The starting design is an antibody Fv modelled against an Hpt domain-containing protein from Flavobacteriaceae. Its heavy chain (HC) sits over a target loop and the helices on either side, while its light chain (LC) rests along one of those helices. A structure prediction model produced every pose and binding outcome here, so all are computed rather than measured.

Target sequence: MDEVPNLDYICKLSAGNVTIKNKLINILKEEFPQDVINYHRKINNNELIEASQNVHKIKHKIMILGLVEDYNLSIKHELSLKENNIFFKEDFEIILKKISDYIIKIQE

Starting design: VH: QVQLQQWGAGLLKPSETLSLTCGVYGESVKKYYWSWVRQPPGKRLEWIGEIRRKGGTLYHPSLKSRVTISLDMSKNQFSLNLTSVTAADTAVYFCARIYYRRGQVTQPWGQGTLVTVSS VL: DIQMTQSPSFVSASVGDRVTITCRASQGLEFNNAWYQQKPGKAPKLVIYAIALLQSGVPSRFSGSGSGTEFTLTISSLQPEDFATYYCQHDGLFPSFGQGTKLEIK

This is the structural model for those sequences.
């Protein structure tokens, strides 16, 4: 069963403060697309060690969106990239698309 | 319920190739990750490697040069080849399913195959 | 690479006893651990995954805990069918298993 992204954790972090909630959402909307671009650039250039650093940053956004299973897979991908192996690449890219599609739909 | 059944030759001479097959029943091989694990007599379990759909593989560094794991989607099977065997490769070999939840889940396992490398 | 060291290597206990098995990782783990039960001549069975989550069909007398580099498996009231060897595993990139703890029931 595939997890769906959600704002439950962001709502908890904001503790009912709408201004803080909206700030967290805006950071996500601004940073995540650029994070994805940077990741793909590193992958396409075969800079796998450097791509692992992008995965490290992205996985925390995955967790913030409540995607616990995807977070654990992202840890595996980060580690495999440090070993110059792309074993988890295709599954990680499915996660990236799921989040990208969700972020477009977020209402404040 | 998902079941794994394995088969292959259990007695080998040094320098031969170990070849085992694992049949997957009740689920598609396309859905999960699939692994081989071995256990030398009286010793701890040793992870060998795993394979995913589309044939990507990940192998333990100590075995990488000799191991090949393959997926046959038409037969719903996956296999292990280990080349140039020695007595150190004597073990019970298990196939297993891997999937990821809040951690790695390795379940179910095949019944095991004792592979003995003779002198 | 990460090594898992179990203690004790051997436990002799009576039905009804509480048994605790400890597993120590050689490095801090970002990943979780799992516990397996293996009876002679059989494949391992998953008991605990993700440190503390009970696998479906496993009796509730089994529990797991841990953090950092130390993990435990507890059987709260030992039953005759719990005789087995228990292995811990870390679920890192190249998973490794502990050396095992043989539990004998007297």
């Amino acid at each position: 069963m595939d997890e769906v992204p959600n704002l439950d954790y962001i709502c908890k972090l904001s503790a009912g403060n709408v201004t803080i909630k909206n700030k967290l959402i805006n950071i996500l909307k601004e940073e995540f697309p650029q994070d994805v671009i940077n990741y793909h650039r590193k992958i396409n250039n075969n800079e796998l060690i450097e791509a692992s650093q992008n995965v490290h940053k992205i996985k925390h956004k995955i967790m913030i969106l409540g995607l616990v299973e995807d977070y654990n897979l992202s840890i595996k991908h980060e580690l495999s990239l440090k070993e110059n192996n792309i074993f988890f690449k295709e599954d990680f890219e499915i996660i990236l698309k799921k989040i990208s599609d969700y972020i477009i739909k977020i209402q404040e | 319920q998902v079941q794994l059944q394995q088969w292959g030759a259990g007695l080998l001479k040094p320098s031969e190739t170990l070849s085992l097959t694992c049949g997957v029943y009740g689920e598609s091989v396309k859905k999960y990750y699939w692994s081989w694990v071995r256990q030398p007599p009286g010793k701890r379990l040793e992870w060998i490697g795993e394979i995913r759909r589309k044939g990507g593989t990940l192998y333990h560094p100590s075995l990488k040069s000799r191991v090949t794991i393959s997926l046959d989607m038409s037969k719903n099977q996956f296999s292990l080849n280990l080349t140039s065997v020695t007595a150190a490769d004597t073990a019970v070999y298990f196939c297993a399913r891997i999937y990821y939840r809040r951690g790695q889940v390795t379940q179910p396992w095949g019944q095991g195959t004792l592979v003995t490398v003779s002198s | 690479d990460i090594q898992m060291t179990q203690s004790p290597s051997f436990v002799s206990a009576s039905v009804g006893d509480r048994v605790t098995i400890t597993c120590r990782a050689s490095q801090g783990l970002e990943f979780n651990n799992a516990w397996y039960q293996q009876k002679p001549g059989k494949a391992p069975k998953l008991v605990i995954y993700a440190i503390a989550l009970l696998q479906s069909g496993v009796p509730s007398r089994f529990s797991g805990s841990g953090s950092g580099t130390e993990f435990t498996l507890t059987i709260s009231s030992l039953q005759p069918e719990d005789f087995a060897t228990y292995y811990c595993q870390h679920d890192g990139l190249f998973p490794s298993f502990g050396q095992g703890t043989k539990l004998e029931i007297k």

Numbering runs sequentially along each chain rather than following an antibody scheme. Binder residues are marked HC or LC, and unmarked residues belong to the target.

HC Tyr33, HC Glu50, HC Arg52 and HC Leu58 gather around the loop residue Phe87. Nearby, HC Arg52 forms salt bridges with Glu90 and Asp91, and HC Arg53 also pairs with Asp91. CDR-H3 reaches Glu69, Asn72, Lys76 and Phe88, and the light chain covers the helical face from Ile75 to Glu83. In each round, a script makes one mutation in the best design so far.

Round 1 is LC P95S, at a CDR-L3 proline that only grazes Lys76. One would expect this variant to bind more weakly than the starting design. The model finds no reliable pose for it. Proline restricts the backbone, so it may be holding the neighbouring contact residues in shape. The proline stays.

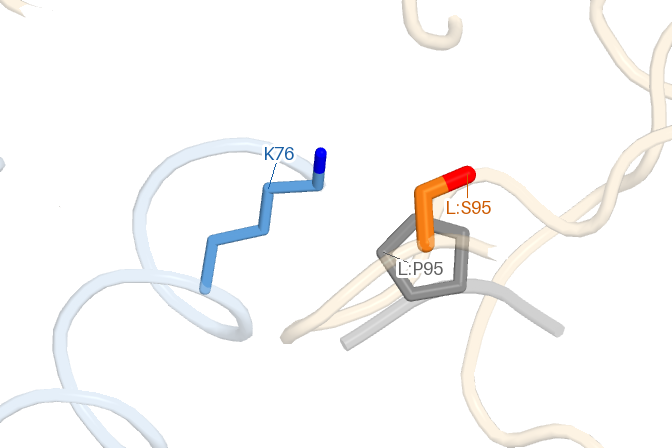
LC P95S near Lys76, with the old side chain in gray, the new one in orange and target residues in blue. Here and below, any dashes link polar atoms that lie close in one sampled model; the description keeps to bonds found in a majority of the models.

Round 2, HC R101L, replaces a CDR-H3 arginine that forms a salt bridge with Glu69. Incorporating it is predicted to reduce affinity, and the pose becomes uncertain. Leucine cannot pair with a carboxylate and probably suits this acidic patch poorly, so the arginine is kept.

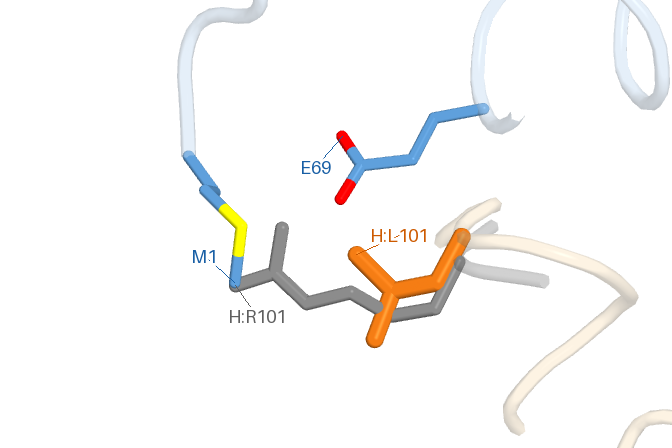
HC R101L with the target's Met1 and Glu69.

Round 3 tries HC G56R in CDR-H2, where the glycine makes only faint contact with Phe87. The predicted binding call is a gain. The arginine lies against Ile86, Phe87 and Glu90 and forms a salt bridge with Glu90, while HC Arg52 stops packing against that glutamate. A long aliphatic stem with a charged tip seems to suit this mixed surface, despite the positive Lys89 nearby. The mutation is carried forward.

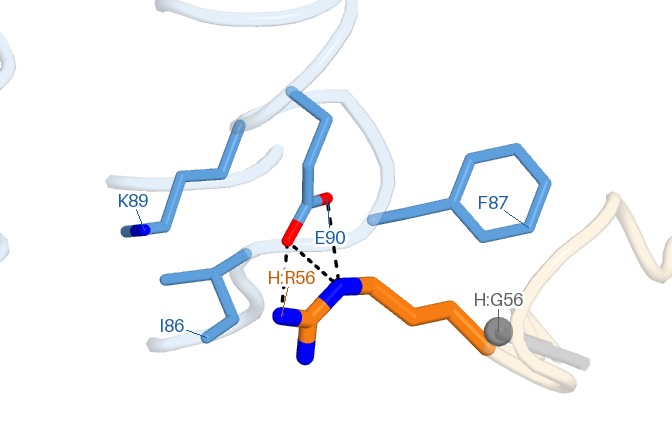
HC G56R with Ile86, Phe87, Lys89 and Glu90.

Round 4 is LC G92Y, at a CDR-L3 glycine that now just brushes Lys76. One would expect the variant to bind about as tightly as the best design so far. The tyrosine packs against Leu79, and its backbone hydrogen-bonds to Lys76. There is apparently room for a ring here but little reward for it, and the glycine stays.

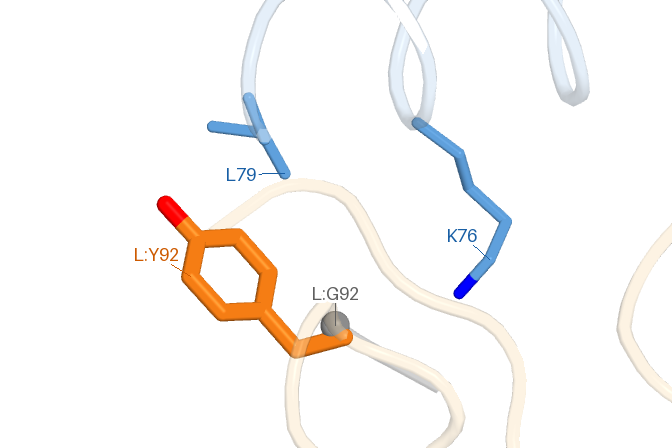
LC G92Y beside Lys76 and Leu79.

In round 5, HC R52Y changes the CDR-H2 arginine that leans on Phe87 and pairs with Glu90 and Asp91. Incorporating it is predicted to reduce affinity sharply. No dependable pose emerges, so the cause is uncertain, but a broad, rigid ring may not fit among the residues clustered around Phe87. The tyrosine is discarded.

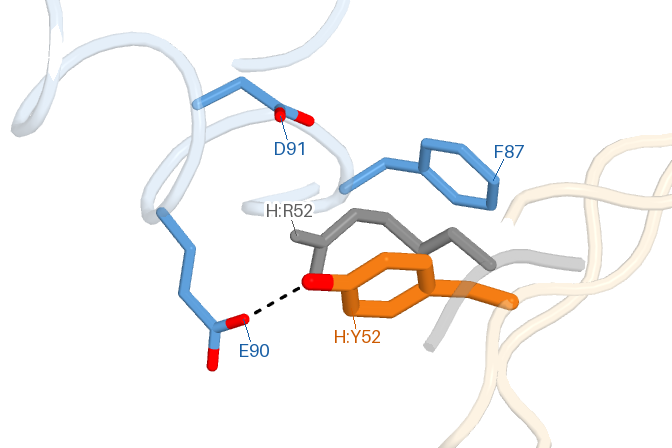
HC R52Y with Phe87, Glu90 and Asp91.

Round 6 brings LC D91Q to CDR-L3, where the aspartate hydrogen-bonds to Lys76 through its backbone. The predicted binding call is essentially no change. Glutamine keeps that bond, which suggests the negative charge is dispensable. Elsewhere, HC Arg102 gains a salt bridge with Glu69 and HC Tyr33 loses its packing on Phe88. The aspartate remains.

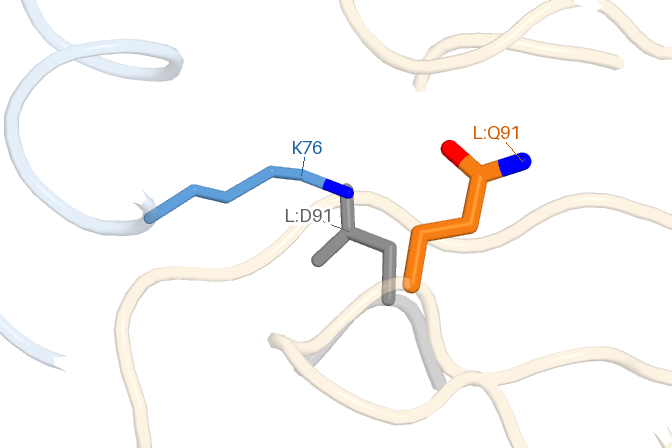
LC D91Q next to Lys76.

Round 7 tests LC D91Y at the same aspartate, with its backbone bond to Lys76. One would expect this variant to bind more weakly than the best design so far. Yet the bond survives, the tyrosine packs against and hydrogen-bonds to Asn72, and LC Phe31 reaches Met63. These contacts do not explain the loss, though the ring's bulk might strain the surrounding loops. It is not adopted.

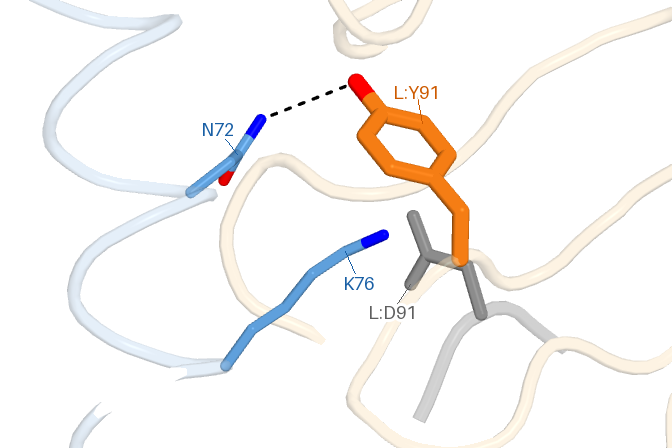
LC D91Y with Asn72 and Lys76.

Round 8 is HC I51L, at a CDR-H2 isoleucine that hardly meets Phe87. Incorporating it is predicted to cut affinity steeply, and the model cannot place the binder with confidence. So faint a contact cannot account for that. Isoleucine's branching close to the backbone may support the shape of CDR-H2, and it is retained.

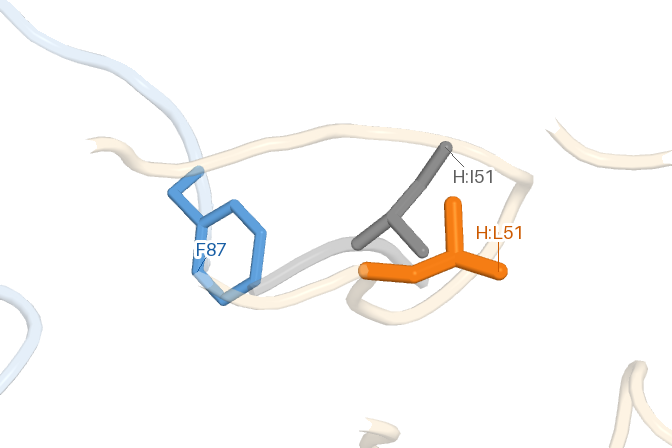
HC I51L near Phe87, with the variant laid onto the earlier design's pose.

Round 9, HC T57F, alters a CDR-H2 threonine whose backbone hydrogen-bonds to Asn85. The predicted binding call is a large loss, with no trustworthy pose. Phenylalanine has the same backbone groups, so the likelier trouble is that its bulk pushes this stretch out of position. The threonine stays.

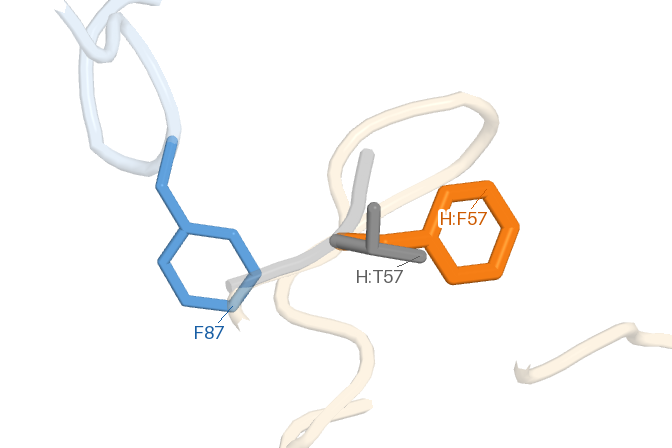
HC T57F near Phe87, with the variant laid onto the earlier design's pose.

Round 10 makes HC L58F, at a CDR-H2 leucine resting against Phe87. One would expect the variant to bind far more weakly than the best design so far. Its placement on the target is unresolved. Aromatic rings often pack well together, but the space beside Phe87 may only accommodate something leucine's size and shape. The leucine is kept.

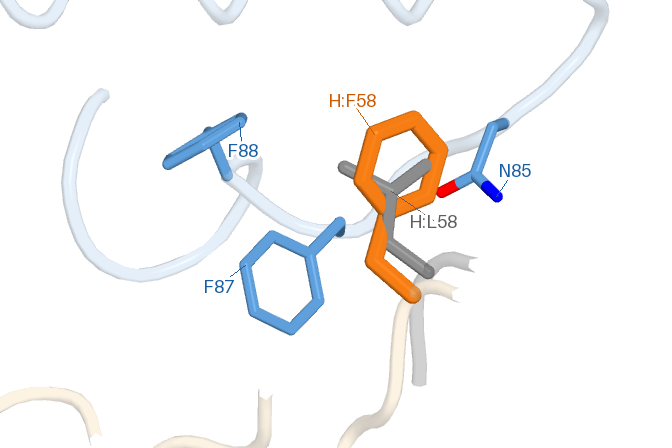
HC L58F with Asn85, Phe87 and Phe88.

In round 11, HC Y100D replaces the CDR-H3 tyrosine that lies against Lys76 and Phe88. Incorporating it is predicted to reduce affinity. The aspartate makes no lasting contact with the target, although HC Arg102 picks up a salt bridge with Asp2. A short, charged side chain probably cannot replace the ring's packing surface, so the mutation is dropped.

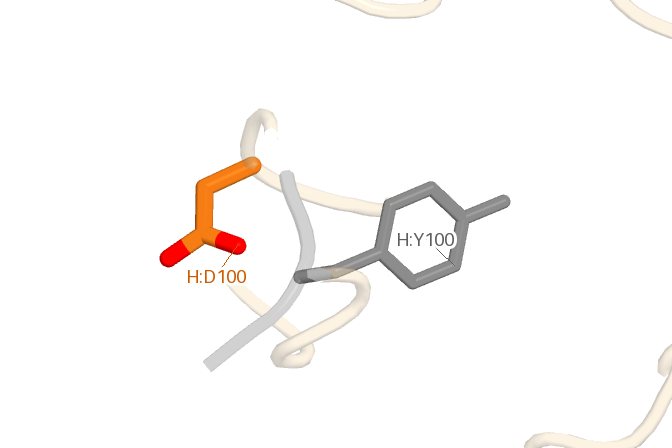
HC Y100D, with the old binder laid onto the new pose and no target residue close enough to draw.

Round 12 is HC R102E, at a CDR-H3 arginine that skims Val68, Glu69 and Asn72. The predicted binding call is a loss. The glutamate finds no stable partner, while HC Arg101 now packs against Leu73. Reversing the charge near Glu69 and Asp70 plausibly introduces repulsion, even where direct contact is light. The arginine stays.

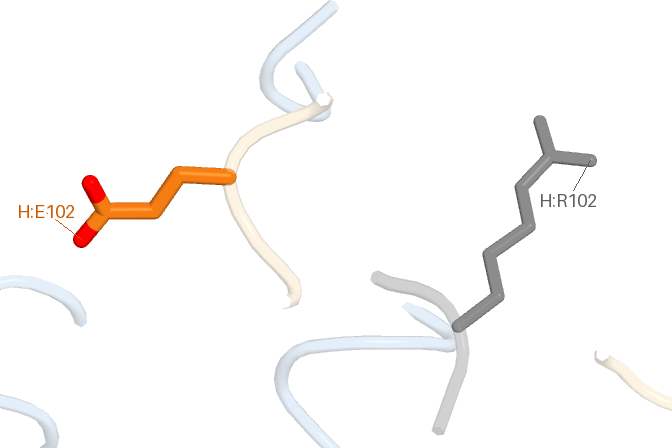
HC R102E, with the old binder laid onto the new pose and no target residue near enough to show.

Round 13 tries HC R52N, at the arginine that packs against Phe87 and bridges to Glu90 and Asp91. One would expect this variant to bind more tightly than the best design so far. Asparagine still touches Phe87 and adds a hydrogen bond to its backbone. The lost salt bridges may be affordable because HC Arg53 and HC Arg56 already serve those acids. Given the tyrosine result, a compact polar residue seems to fit best here. The mutation is carried forward.

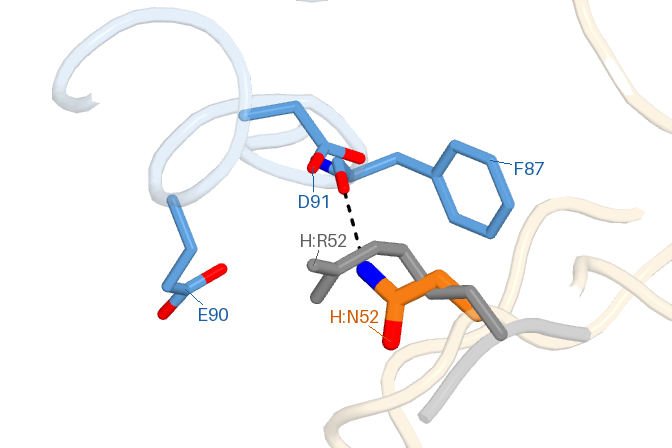
HC R52N with Phe87, Glu90 and Asp91.

Round 14, HC Y33F, removes the hydroxyl from a CDR-H1 tyrosine that packs against Phe87 and Phe88 and hydrogen-bonds to Asp91. Incorporating it is predicted to leave affinity about the same. The hydrogen bond goes and the packing persists, suggesting that the ring does most of the work. With nothing gained, the tyrosine remains.

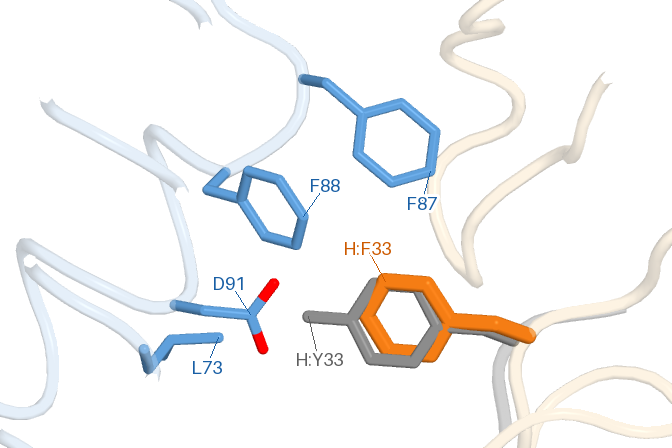
HC Y33F among Leu73, Phe87, Phe88 and Asp91.

Round 15 is HC Q104F, at a CDR-H3 glutamine now in only glancing contact with Lys76. The predicted binding call is a gain. The phenylalanine settles against Leu73, Lys76 and Phe88. HC Tyr100 shifts from Lys76 and Phe88 to Asp91, and HC Arg101 gains a salt bridge with Asp70. The new ring likely covers a hydrophobic patch, including the lysine's aliphatic stem, that glutamine used poorly. This mutation joins the design.

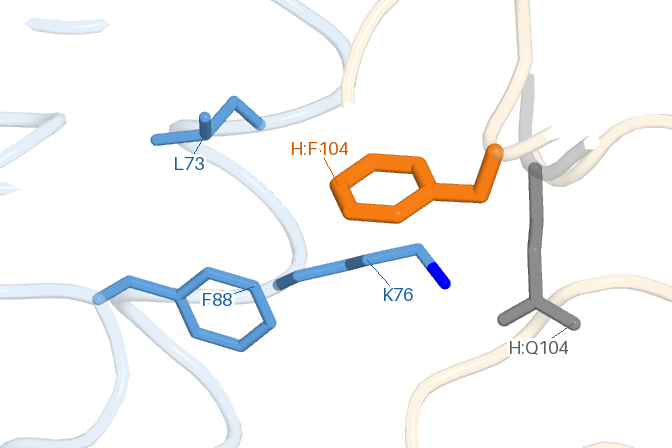
HC Q104F with Leu73, Lys76 and Phe88.

Round 16 makes LC L93Y, at a CDR-L3 leucine lying against Leu79 and Ser80. One would expect the variant to bind more weakly than the best design so far. Tyrosine keeps those contacts and reaches Glu83, but HC Thr57 loses its backbone bond to Asn85 and HC Arg101 its bridge to Asp70. The larger side chain may nudge the whole Fv out of register. The leucine stays.

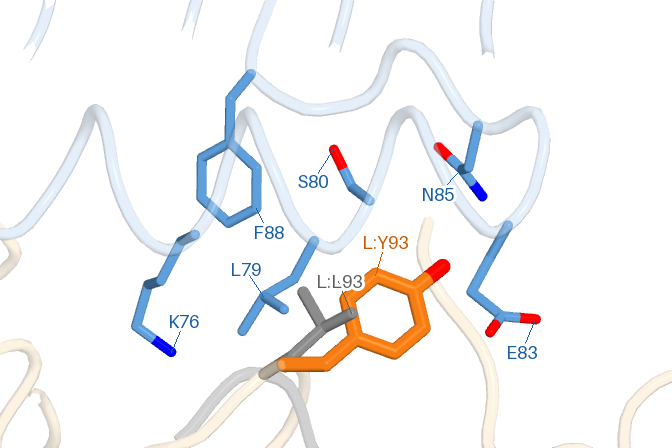
LC L93Y with Leu79, Ser80, Glu83 and nearby target residues.

In round 17, HC R56Q replaces the arginine that covers Ile86 and Phe87 and pairs with Glu90. Incorporating it is predicted to reduce affinity. Glutamine only grazes Ile86 and Phe87, and the bridge from HC Arg101 to Asp70 also disappears. Escaping the like charge of Lys89 apparently does not repay the lost reach and salt bridge, so the arginine is retained.

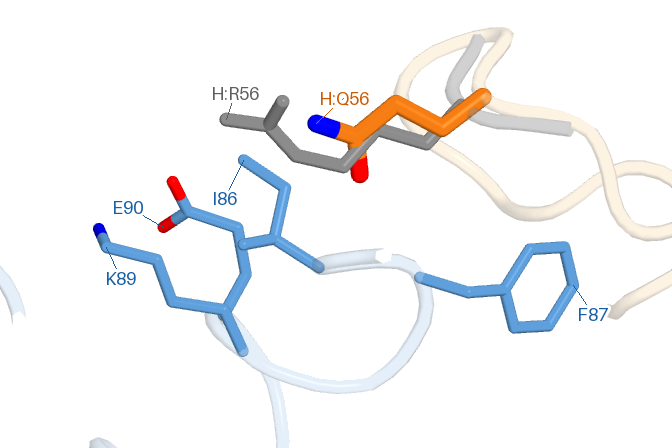
HC R56Q with Ile86, Phe87, Lys89 and Glu90.

Round 18 is LC F31L, at a CDR-L1 phenylalanine packed against Ile75 and Leu79. The predicted binding call is little or no change. Leucine holds on to Ile75 but lets go of Leu79, while the backbone of HC Gly103 gains a hydrogen bond to Glu69. A smaller hydrophobic residue seems adequate here, though no better, and the phenylalanine stays.

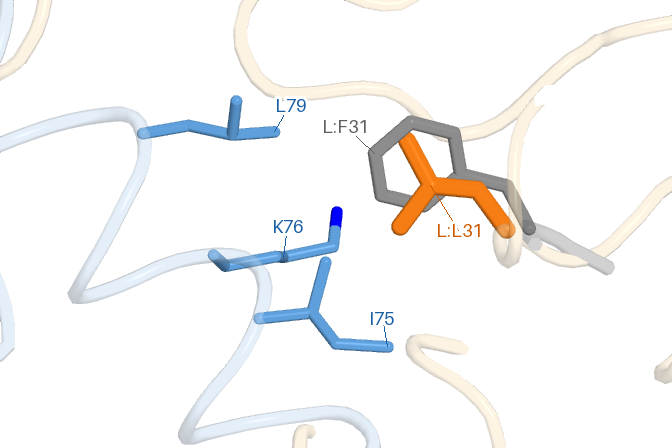
LC F31L with Ile75, Lys76 and Leu79.

The best design overall combines HC G56R, HC R52N and HC Q104F. It is predicted to bind far better than the starting design, with a confidently modelled interface.

Final design: VH: QVQLQQWGAGLLKPSETLSLTCGVYGESVKKYYWSWVRQPPGKRLEWIGEINRKGRTLYHPSLKSRVTISLDMSKNQFSLNLTSVTAADTAVYFCARIYYRRGFVTQPWGQGTLVTVSS VL: DIQMTQSPSFVSASVGDRVTITCRASQGLEFNNAWYQQKPGKAPKLVIYAIALLQSGVPSRFSGSGSGTEFTLTISSLQPEDFATYYCQHDGLFPSFGQGTKLEIK

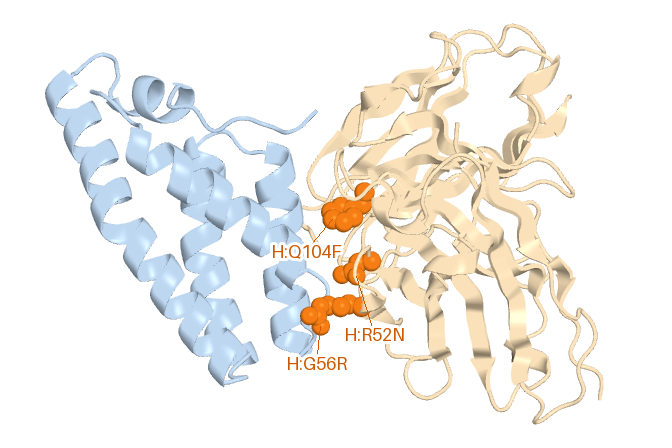
The whole final complex, with the target in pale blue, the binder in pale orange and the side chains that differ from the start as orange spheres.

For this target, the predictions favor a close fit around Phe87: an aromatic ring at HC position 33, a compact hydrogen-bonding asparagine at HC 52, leucine at HC 58, and a long, positive arginine at HC 56 that also reaches Glu90. They favor phenylalanine at HC 104 on the patch formed by Leu73, Lys76 and Phe88, and tyrosine over aspartate at HC 100. Arginines at HC 101 and HC 102 suit the acidic region around Glu69 and Asp70. Along the helix, the modelled light chain does well with leucine at LC 93, phenylalanine or leucine at LC 31, and backbone hydrogen bonds to Lys76.

The predictions argue against aromatic rings at HC 52, HC 57, HC 58, LC 91 and LC 93, even where these add contacts, and against acidic residues at HC 100 and HC 102. They also favor leaving HC Ile51 and LC Pro95 alone, since both scarcely touch the target but may shape the loops that do.